# Mutations in an antibody Fv at its interface with a bacterial DUF1413 domain-containing protein

Target, a bacterial DUF1413 domain-containing protein: MPVIKISLTEEEYQELESLANSEKMSIQDFIRYKMLSKKNPSIFTPEEAVDRALKKFKRGDEPFTLPDIYGDDWIRLNPRMTGVFGKRFFNHIKTIEKIEYVGMSSDNRRATYKIV

Starting antibody Fv: VH: QVQLVQSGAEVKKPGASVKVSCKASGYTFTDHYIHWVRQAPGQGLEWMGYIDPLNGRTSYHQNFKDRVTMTRDTSISTAYMELSRLRSDDTAVYYCARMERVERVPVGFGIWGQGTTVTVSS VL: DIVMSQSPSSLSASVGDRVTITCKSSQSLSYNGLAEDFLAWYQQKPGKSPKLLIYWASTRASGVPDRFSGSGSGTDFTLTISSLQPEDFATYYCQQIISGWTFGQGTKLEIK

Predicted starting complex, target first:
Amino acid sequence: MPVIKISLTEEEYQELESLANSEKMSIQDFIRYKMLSKKNPSIFTPEEAVDRALKKFKRGDEPFTLPDIYGDDWIRLNPRMTGVFGKRFFNHIKTIEKIEYVGMSSDNRRATYKIV
Amino acid sequence: QVQLVQSGAEVKKPGASVKVSCKASGYTFTDHYIHWVRQAPGQGLEWMGYIDPLNGRTSYHQNFKDRVTMTRDTSISTAYMELSRLRSDDTAVYYCARMERVERVPVGFGIWGQGTTVTVSS
Amino acid sequence: DIVMSQSPSSLSASVGDRVTITCKSSQSLSYNGLAEDFLAWYQQKPGKSPKLLIYWASTRASGVPDRFSGSGSGTDFTLTISSLQPEDFATYYCQQIISGWTFGQGTKLEIK
């Protein structure tokens, strides 16, 4: 098994340790996760989600979720990032006056939105 | 100026139905959900359900799902709540309320009707 | 249903007192993917409709005196009246506004 040695400053080590601990990983596992994990596709931005929602839904439609907005593309989002992306979208709609948050889905798993 | 005005007190016998009205004024009726909340004498507030006046879609609390119907008439800016198969423990004040929003996010019920007393007795 | 539990059920206090009322939810009101704590506080005086006091756990509604404040997050929330006035005689309710819109059972505040 190949081994790589890297020299770090104390500050660099502490920063990596802090980041790894926030994900509940060892430093080695965190480095593998970040360096070898597939990056999220560029379509997962609040602006793109709004554009998709406005093209797909209209005023008076049933409340919809982020998975409804993205359809088959939703599985391309790293599952660990769905909460982060959800929060980014939630904060973004506060500024655009075109989409509003309605409440949680009936199973309490997803935020729902509607066109204004 | 924003106001919800409810229909007057009702006295009903067990097994009957009651239909309470809630007339909205001072805003665009179809822009805001109308919720219904009841309060039995000396008791707390109990959420019953809501209606989206734009499309007539409803969501009911499980305790009322089989007996409550919420409707609206957009031509007169009025929401309705009908409760059927009344029992003595349905005696309460029934409120309509408008969900308020800040930045398109709900904050709670900022506008309430004055309440409608429904008494169910034999 | 998300159960909302208030404490105490009733209390008596004098004008000028600092009063605290607590509200606990059976689930977190800080849902992952949302930015707010979806907890509201209401005041209801005898024979009148409830009045919204606090939303998103800590934000005062328009026209509410600054002696009313809300705090807490997640499952544990507190309404504080910093200097009780005679007009604060009322029953106070918390409400979760995530789903099911359930209220706490109420806290009756009596002024001595």
């Amino acid at each position: 098994m190949p081994v790589i040695k890297i020299s770090l400053t104390e500050e660099e080590y502490q920063e990596l340790e802090s980041l790894a601990n926030s994900e509940k990983m060892s430093i080695q596992d965190f480095i593998r996760y970040k360096m070898l994990s597939k990056k999220n596709p560029s379509i997962f931005t609040p602006e793109e989600a709004v554009d998709r929602a406005l093209k797909k839904f209209k005023r008076g439609d049933e409340p919809f979720t982020l998975p409804d907005i993205y359809g088959d593309d939703w599985i391309r989002l790293n599952p660990r990032m769905t909460g982060v992306f959800g929060k980014r979208f939630f904060n973004h709609i506060k500024t655009i006056e075109k989409i509003e948050y309605v409440g949680m889905s009936s199973d309490n798993r997803r935020a729902t939105y509607k066109i204004v | 100026q924003v106001q919800l005005v409810q229909s007057g007190a009702e006295v009903k016998k067990p097994g009957a139905s009651v239909k309470v009205s809630c007339k909205a004024s001072g805003y665009t009726f179809t822009d805001h959900y109308i919720h219904w909340v009841r309060q039995a004498p000396g008791q707390g507030l109990e959420w019953m359900g809501y209606i989206d006046p734009l499309n007539g879609r409803t969501s009911y609390h499980q305790n009322f799902k089989d007996r409550v119907t919420m409707t609206r008439d957009t031509s007169i800016s009025t929401a309705y709540m009908e409760l059927s198969r009344l029992r003595s423990d349905d005696t309460a004040v029934y409120y309509c309320a408008r969900m308020e929003r800040v930045e398109r996010v709900p904050v709670g019920f900022g506008i309430w009707g004055q309440g409608t007393t429904v008494t169910v007795s034999s | 249903d998300i159960v909302m539990s208030q404490s105490p059920s009733s209390l008596s206090a004098s004008v000028g007192d600092r009063v605290t009322i607590t509200c606990k939810s059976s689930q977190s009101l800080s849902y992952n993917g949302l930015a707010e704590d979806f907890l509201a506080w209401y005041q209801q005086k005898p024979g009148k409709s409830p009045k919204l006091l606090i939303y998103w756990a800590s934000t005062r509604a328009s026209g509410v005196p600054d002696r009313f404040s809300g705090s807490g997050s997640g499952t544990d929330f507190t309404l504080t009246i910093s200097s009780l006035q005679p007009e604060d005689f009322a029953t106070y309710y918390c409400q979760q506004i995530i789903s099911g819109w359930t209220f706490g059972q109420g806290t009756k505040l009596e002024i001595k």

The site had three main parts. A target loop carrying Arg59 and Gly60 met CDR-H1 and CDR-H2, a helix carrying Lys87, Phe90 and Lys94 met CDR-L1 and CDR-H3, and a strand running from Glu100 to Met104 met both chains.

All structures and binding effects described here were computed and would need to be confirmed by experiment. Residues are numbered sequentially along each chain, and antibody residues are marked heavy or light. Each candidate was built on and compared with the baseline, the best design so far.

## The light-chain loops and CDR-H3

Light p.Gly33Leu was predicted to weaken binding. The glycine had formed a backbone hydrogen bond with target Lys87, and the candidate could not be placed confidently. Glycine allows backbone angles that leucine disfavors, so the mutation may have distorted CDR-L1.

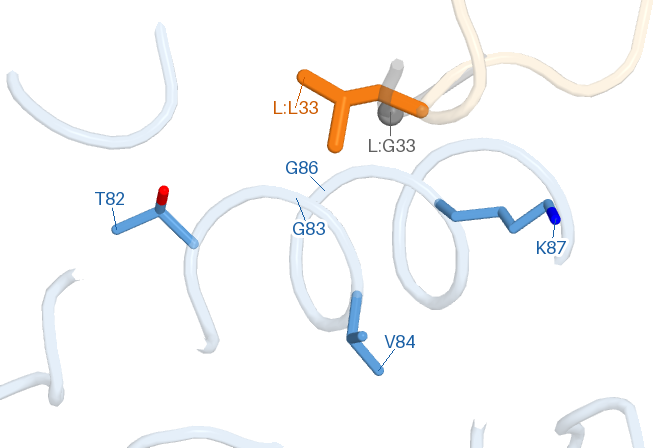
Light p.Gly33Leu near target Gly83, Gly86 and Lys87, with the old residue gray, the new one orange and target residues blue. Here and below, any dashes link polar atoms that lie close in one sampled model; only those that persist from model to model count as bonds in the text.

With heavy p.Arg101Asp/light p.Tyr31Ile/light p.Ile98Ser, predicted affinity decreased sharply. Heavy Arg101 had formed a salt bridge with target Glu100, while both light residues had rested against target Met104. No reliable pose emerged. Charge repulsion and lost hydrophobic packing were both plausible, but the three effects could not be separated.

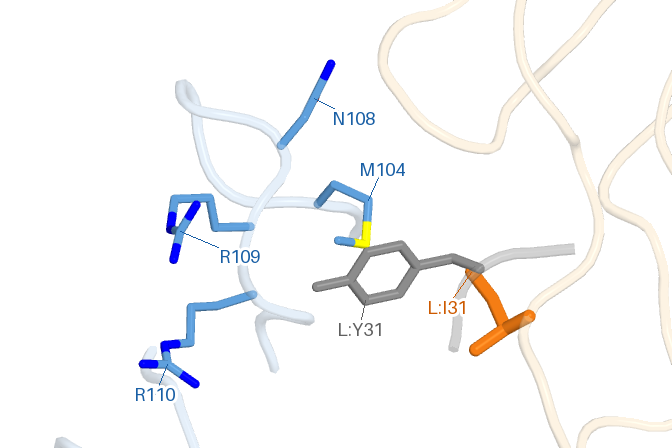
Light p.Tyr31Ile, overlaid on the baseline pose near target Met104 and Arg109.

Heavy p.Leu54Tyr/heavy p.Arg101Tyr/light p.Leu34Phe was predicted to destabilize the complex. The original residues had contacted target Arg59 and Gly60, Glu100 and Tyr101, and Phe90 and Tyr101, respectively. The new aromatic rings may have crowded these surfaces, although the uncertain pose implicated none in particular.

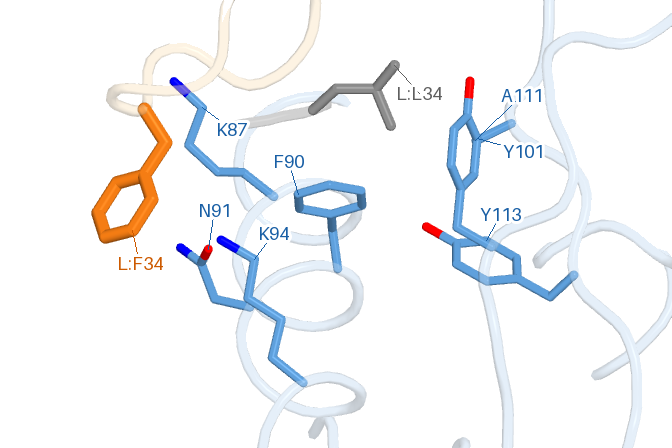
Light p.Leu34Phe, overlaid on the baseline pose near target Phe90, Lys94 and Tyr101.

Light p.Ile98Pro was predicted to diminish binding. The isoleucine had engaged target Met104 through both packing and a backbone hydrogen bond. The new contacts could not be assigned, but proline lacks an amide hydrogen and restricts the backbone, either of which could disturb that pairing.

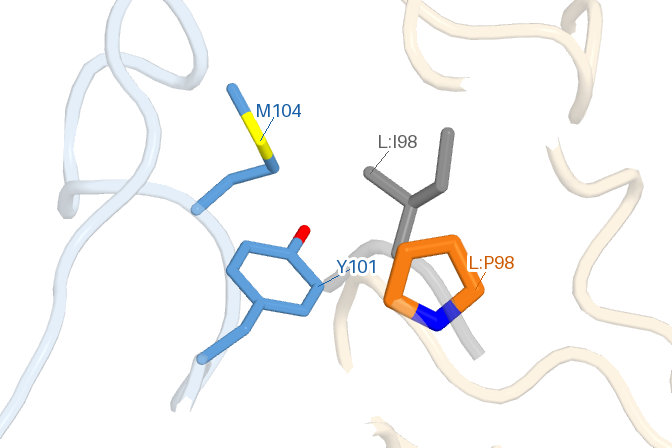
Light p.Ile98Pro beside target Tyr101 and Met104.

Heavy p.Arg104Gly brought a large decrease in predicted affinity. The arginine had formed salt bridges with target Glu97 and Glu100, lain against Val116 and paired with the backbone of Tyr101. The candidate had no dependable pose. A long, positive side chain probably anchored CDR-H3 to this acidic patch.

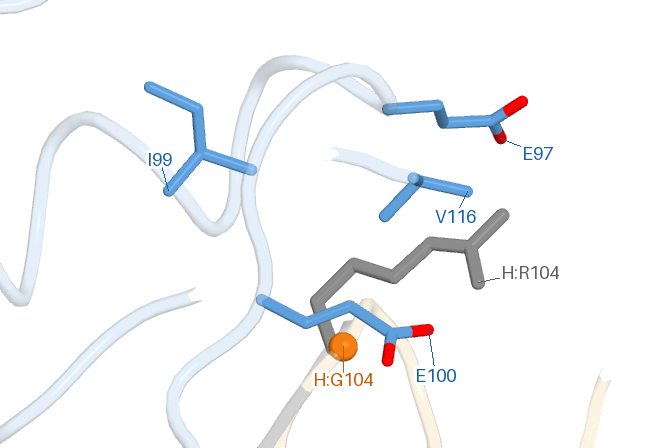
Heavy p.Arg104Gly beside target Glu97, Glu100 and Val116.

Light p.Phe38Met left predicted affinity essentially unchanged and was not retained. Methionine kept the contact with target Tyr101 but not that with Phe90, and heavy Arg57 lost its salt bridge to target Glu62. A flexible hydrophobic side chain apparently sufficed in place of the ring.

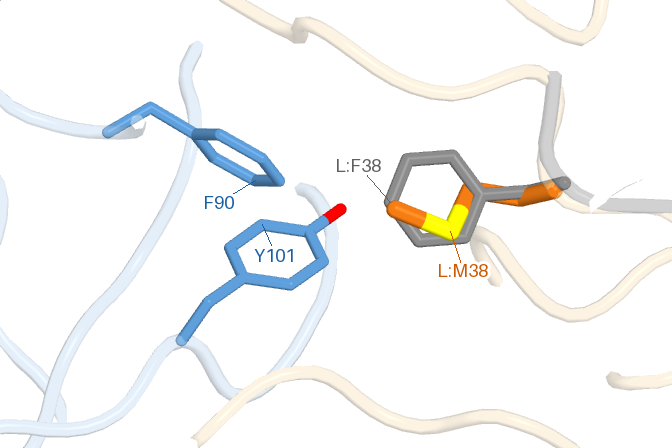
Light p.Phe38Met beside target Phe90 and Tyr101.

Heavy p.Arg101Gly was predicted to weaken binding. Besides its salt bridge, the arginine had packed against target Glu100 and hydrogen-bonded to the backbone of Tyr101. The candidate's placement was uncertain, but removing the side chain may have left a gap or loosened the loop.

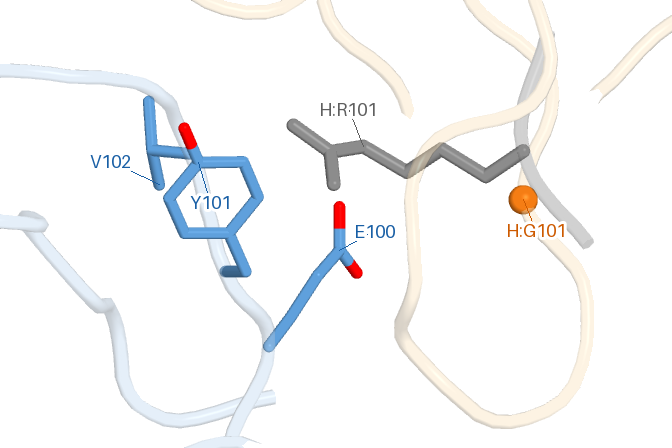
Heavy p.Arg101Gly beside target Glu100, Tyr101 and Val102.

## CDR-H2 and the target loop

For heavy p.Leu54Glu, predicted affinity decreased. The leucine had lain against target Arg59 and Gly60. Although glutamate could in principle pair with that arginine, no convincing pose was obtained, suggesting that nonpolar packing suited this position better than a negative charge.

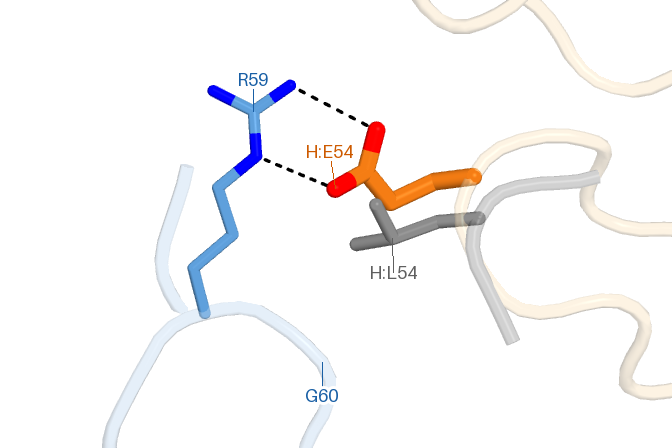
Heavy p.Leu54Glu beside target Arg59 and Gly60.

Heavy p.Asn55Leu was predicted to destabilize the complex. The asparagine had hydrogen-bonded to the backbone of target Gly60. Leucine is similar in size but has no polar side-chain group to make that bond, a likely explanation even though its position remained unresolved.

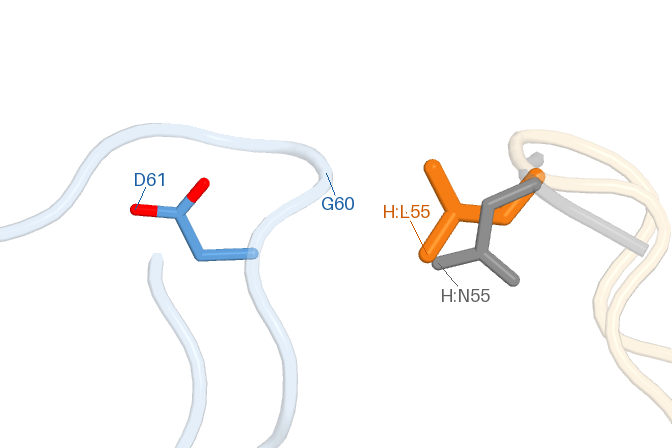
Heavy p.Asn55Leu beside target Gly60 and Asp61.

Heavy p.Leu54Val/heavy p.Arg101Val/light p.Ile97Val was predicted to strengthen binding and became the baseline. Heavy Val54 still touched target Arg59 and Gly60. Heavy Val101 kept the packing against target Glu100 without the arginine's polar bonds, and light position 97 made no consistent contact before or after.

Elsewhere, heavy Thr30 gained a backbone hydrogen bond to target Arg59, heavy Asn55 settled against target Gly60, and heavy Tyr33 shifted from target Val102 to Lys114. The salt bridge from heavy Arg57 to target Glu62 was lost, as was the packing of heavy Glu103 against target Lys94. Smaller side chains may have let the loops seat better, but no single mutation could be credited.

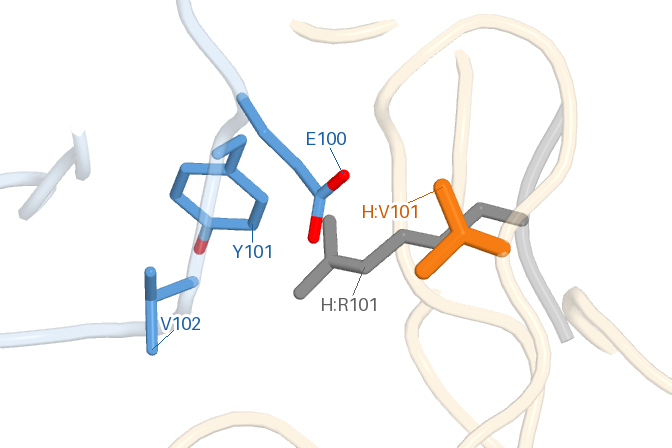
Heavy p.Arg101Val beside target Glu100, Tyr101 and Val102.

## The target strand and helix

Heavy p.Arg104Ala was predicted to diminish binding greatly. In the new baseline, the arginine had formed a salt bridge with target Glu100 and touched Val116. Like glycine, alanine gave no trustworthy pose, which pointed to lost charge and reach more than to added backbone flexibility.

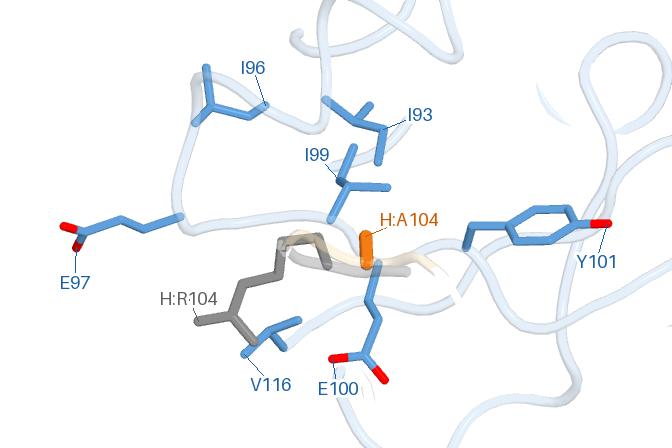
Heavy p.Arg104Ala, overlaid on the baseline pose near target Glu97, Glu100 and Val116.

With heavy p.Asp31Arg/heavy p.Pro106Asn/light p.Leu34Ile, predicted affinity decreased steeply. Heavy Asp31 had formed a salt bridge with target Arg59, while heavy Pro106 and light Leu34 had packed against target Tyr101 and Phe90, respectively. The complex could not be modelled confidently. The charge reversal may have repelled target Arg59, but either of the other mutations could have contributed.

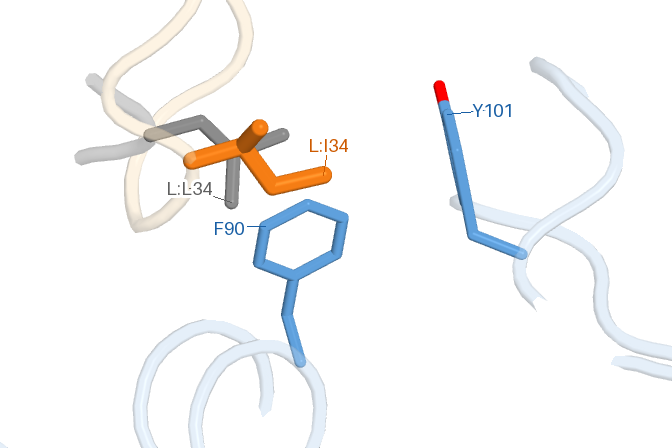
Light p.Leu34Ile, overlaid on the baseline pose near target Phe90 and Tyr101.

Light p.Ile98Phe was predicted to boost binding and was carried forward. Phenylalanine preserved both the packing and the backbone hydrogen bond with target Met104, and light Asn32 gained packing and a backbone hydrogen bond with target Lys87. Aromatic rings pack well against methionine, so the broader surface may have improved the fit.

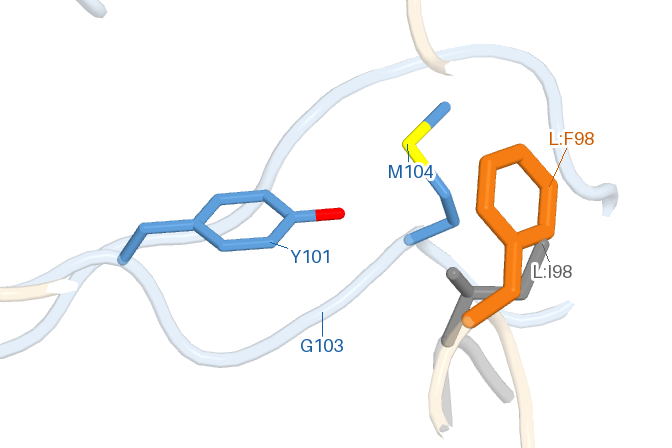
Light p.Ile98Phe beside target Tyr101, Gly103 and Met104.

Heavy p.Glu103Arg was predicted to stabilize the complex and joined the baseline. Both the old and new residues only grazed target Lys94, so direct contacts did not explain the gain. Neighboring heavy Arg104 regained its salt bridge with target Glu97 and its contact with Val116, while losing one with Ile93. A more positive CDR-H3 may have better matched the acidic patch.

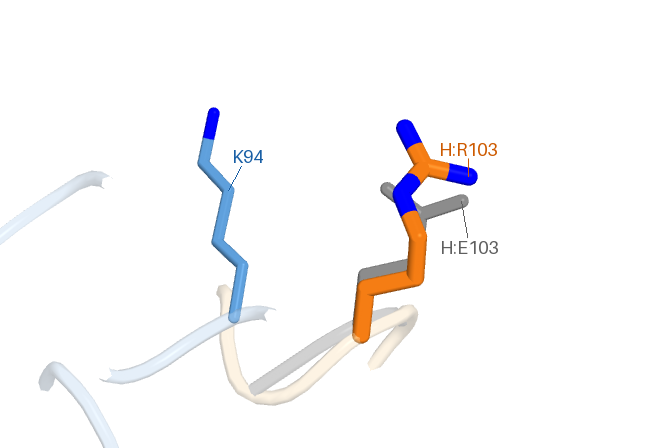
Heavy p.Glu103Arg near target Lys94.

Heavy p.Pro106Phe was predicted to weaken binding. Proline had touched target Tyr101, whereas phenylalanine also reached Val102 and Gly103. Heavy Val105 gained contact with target Tyr101, and heavy Thr30 gained a hydrogen bond to target Arg59. However, heavy Arg57 and light Phe98 lost their hydrogen bonds to the backbones of target Gly60 and Met104, respectively. Added bulk or lost loop rigidity may have outweighed the extra packing.

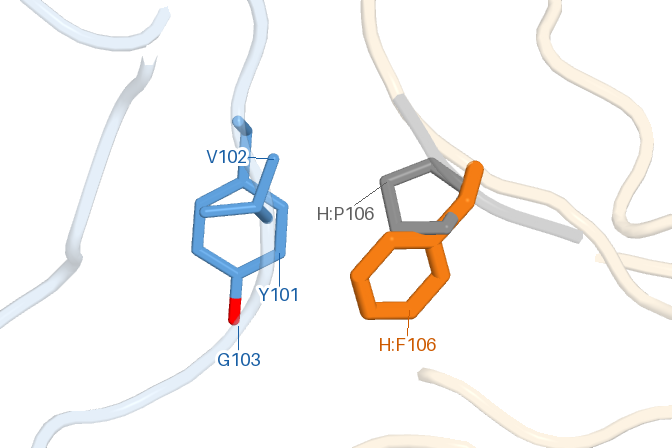
Heavy p.Pro106Phe beside target Tyr101, Val102 and Gly103.

Light p.Tyr31Phe had no appreciable effect on predicted affinity, and the baseline kept tyrosine. Both rings lay against target Phe90, Met104 and Ala111, suggesting that the hydroxyl contributed little in this pose.

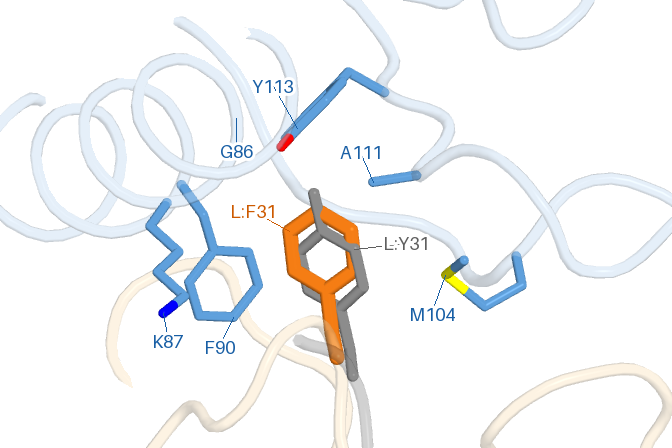
Light p.Tyr31Phe beside target Phe90, Met104 and Ala111.

## The interface as a whole

The best design carried heavy p.Leu54Val/p.Arg101Val/p.Glu103Arg and light p.Ile97Val/p.Ile98Phe. Its predicted binding was much stronger than that of the starting Fv, and its interface was modelled with moderate confidence.

Final antibody Fv: VH: QVQLVQSGAEVKKPGASVKVSCKASGYTFTDHYIHWVRQAPGQGLEWMGYIDPVNGRTSYHQNFKDRVTMTRDTSISTAYMELSRLRSDDTAVYYCARMEVVRRVPVGFGIWGQGTTVTVSS VL: DIVMSQSPSSLSASVGDRVTITCKSSQSLSYNGLAEDFLAWYQQKPGKSPKLLIYWASTRASGVPDRFSGSGSGTDFTLTISSLQPEDFATYYCQQVFSGWTFGQGTKLEIK

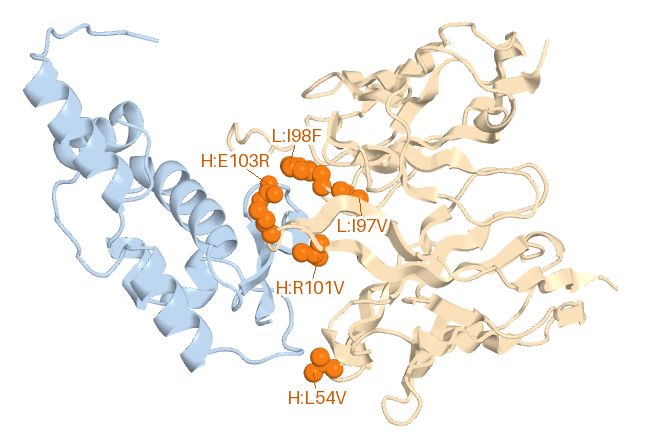
The whole final complex, with the target pale blue, the antibody pale orange and side chains that differ from the start shown as orange spheres.

Along the target strand, the predictions favored arginine at heavy 104, facing target Glu97 and Glu100, with arginine also preferred over glutamate at heavy 103. They favored a large hydrophobic residue at light 98, best of those tried being phenylalanine, with its backbone paired to target Met104. Valine was accommodated at heavy 101 alongside other mutations, so a salt bridge there appeared dispensable.

At the target loop, the predictions favored an aliphatic residue at heavy 54 and a hydrogen-bonding one at heavy 55. Heavy Asp31 remained paired with target Arg59 but was never mutated alone. Around target Phe90 and Tyr101, hydrophobic packing tolerated conservative changes at light 31 and 38.

The predictions disfavored truncating heavy Arg104, or introducing glycine at heavy 101, glutamate at heavy 54, leucine at heavy 55 or proline at light 98. They also argued against added bulk at light Gly33 or heavy Pro106, where loop shape and backbone hydrogen bonds seemed to matter more than extra surface.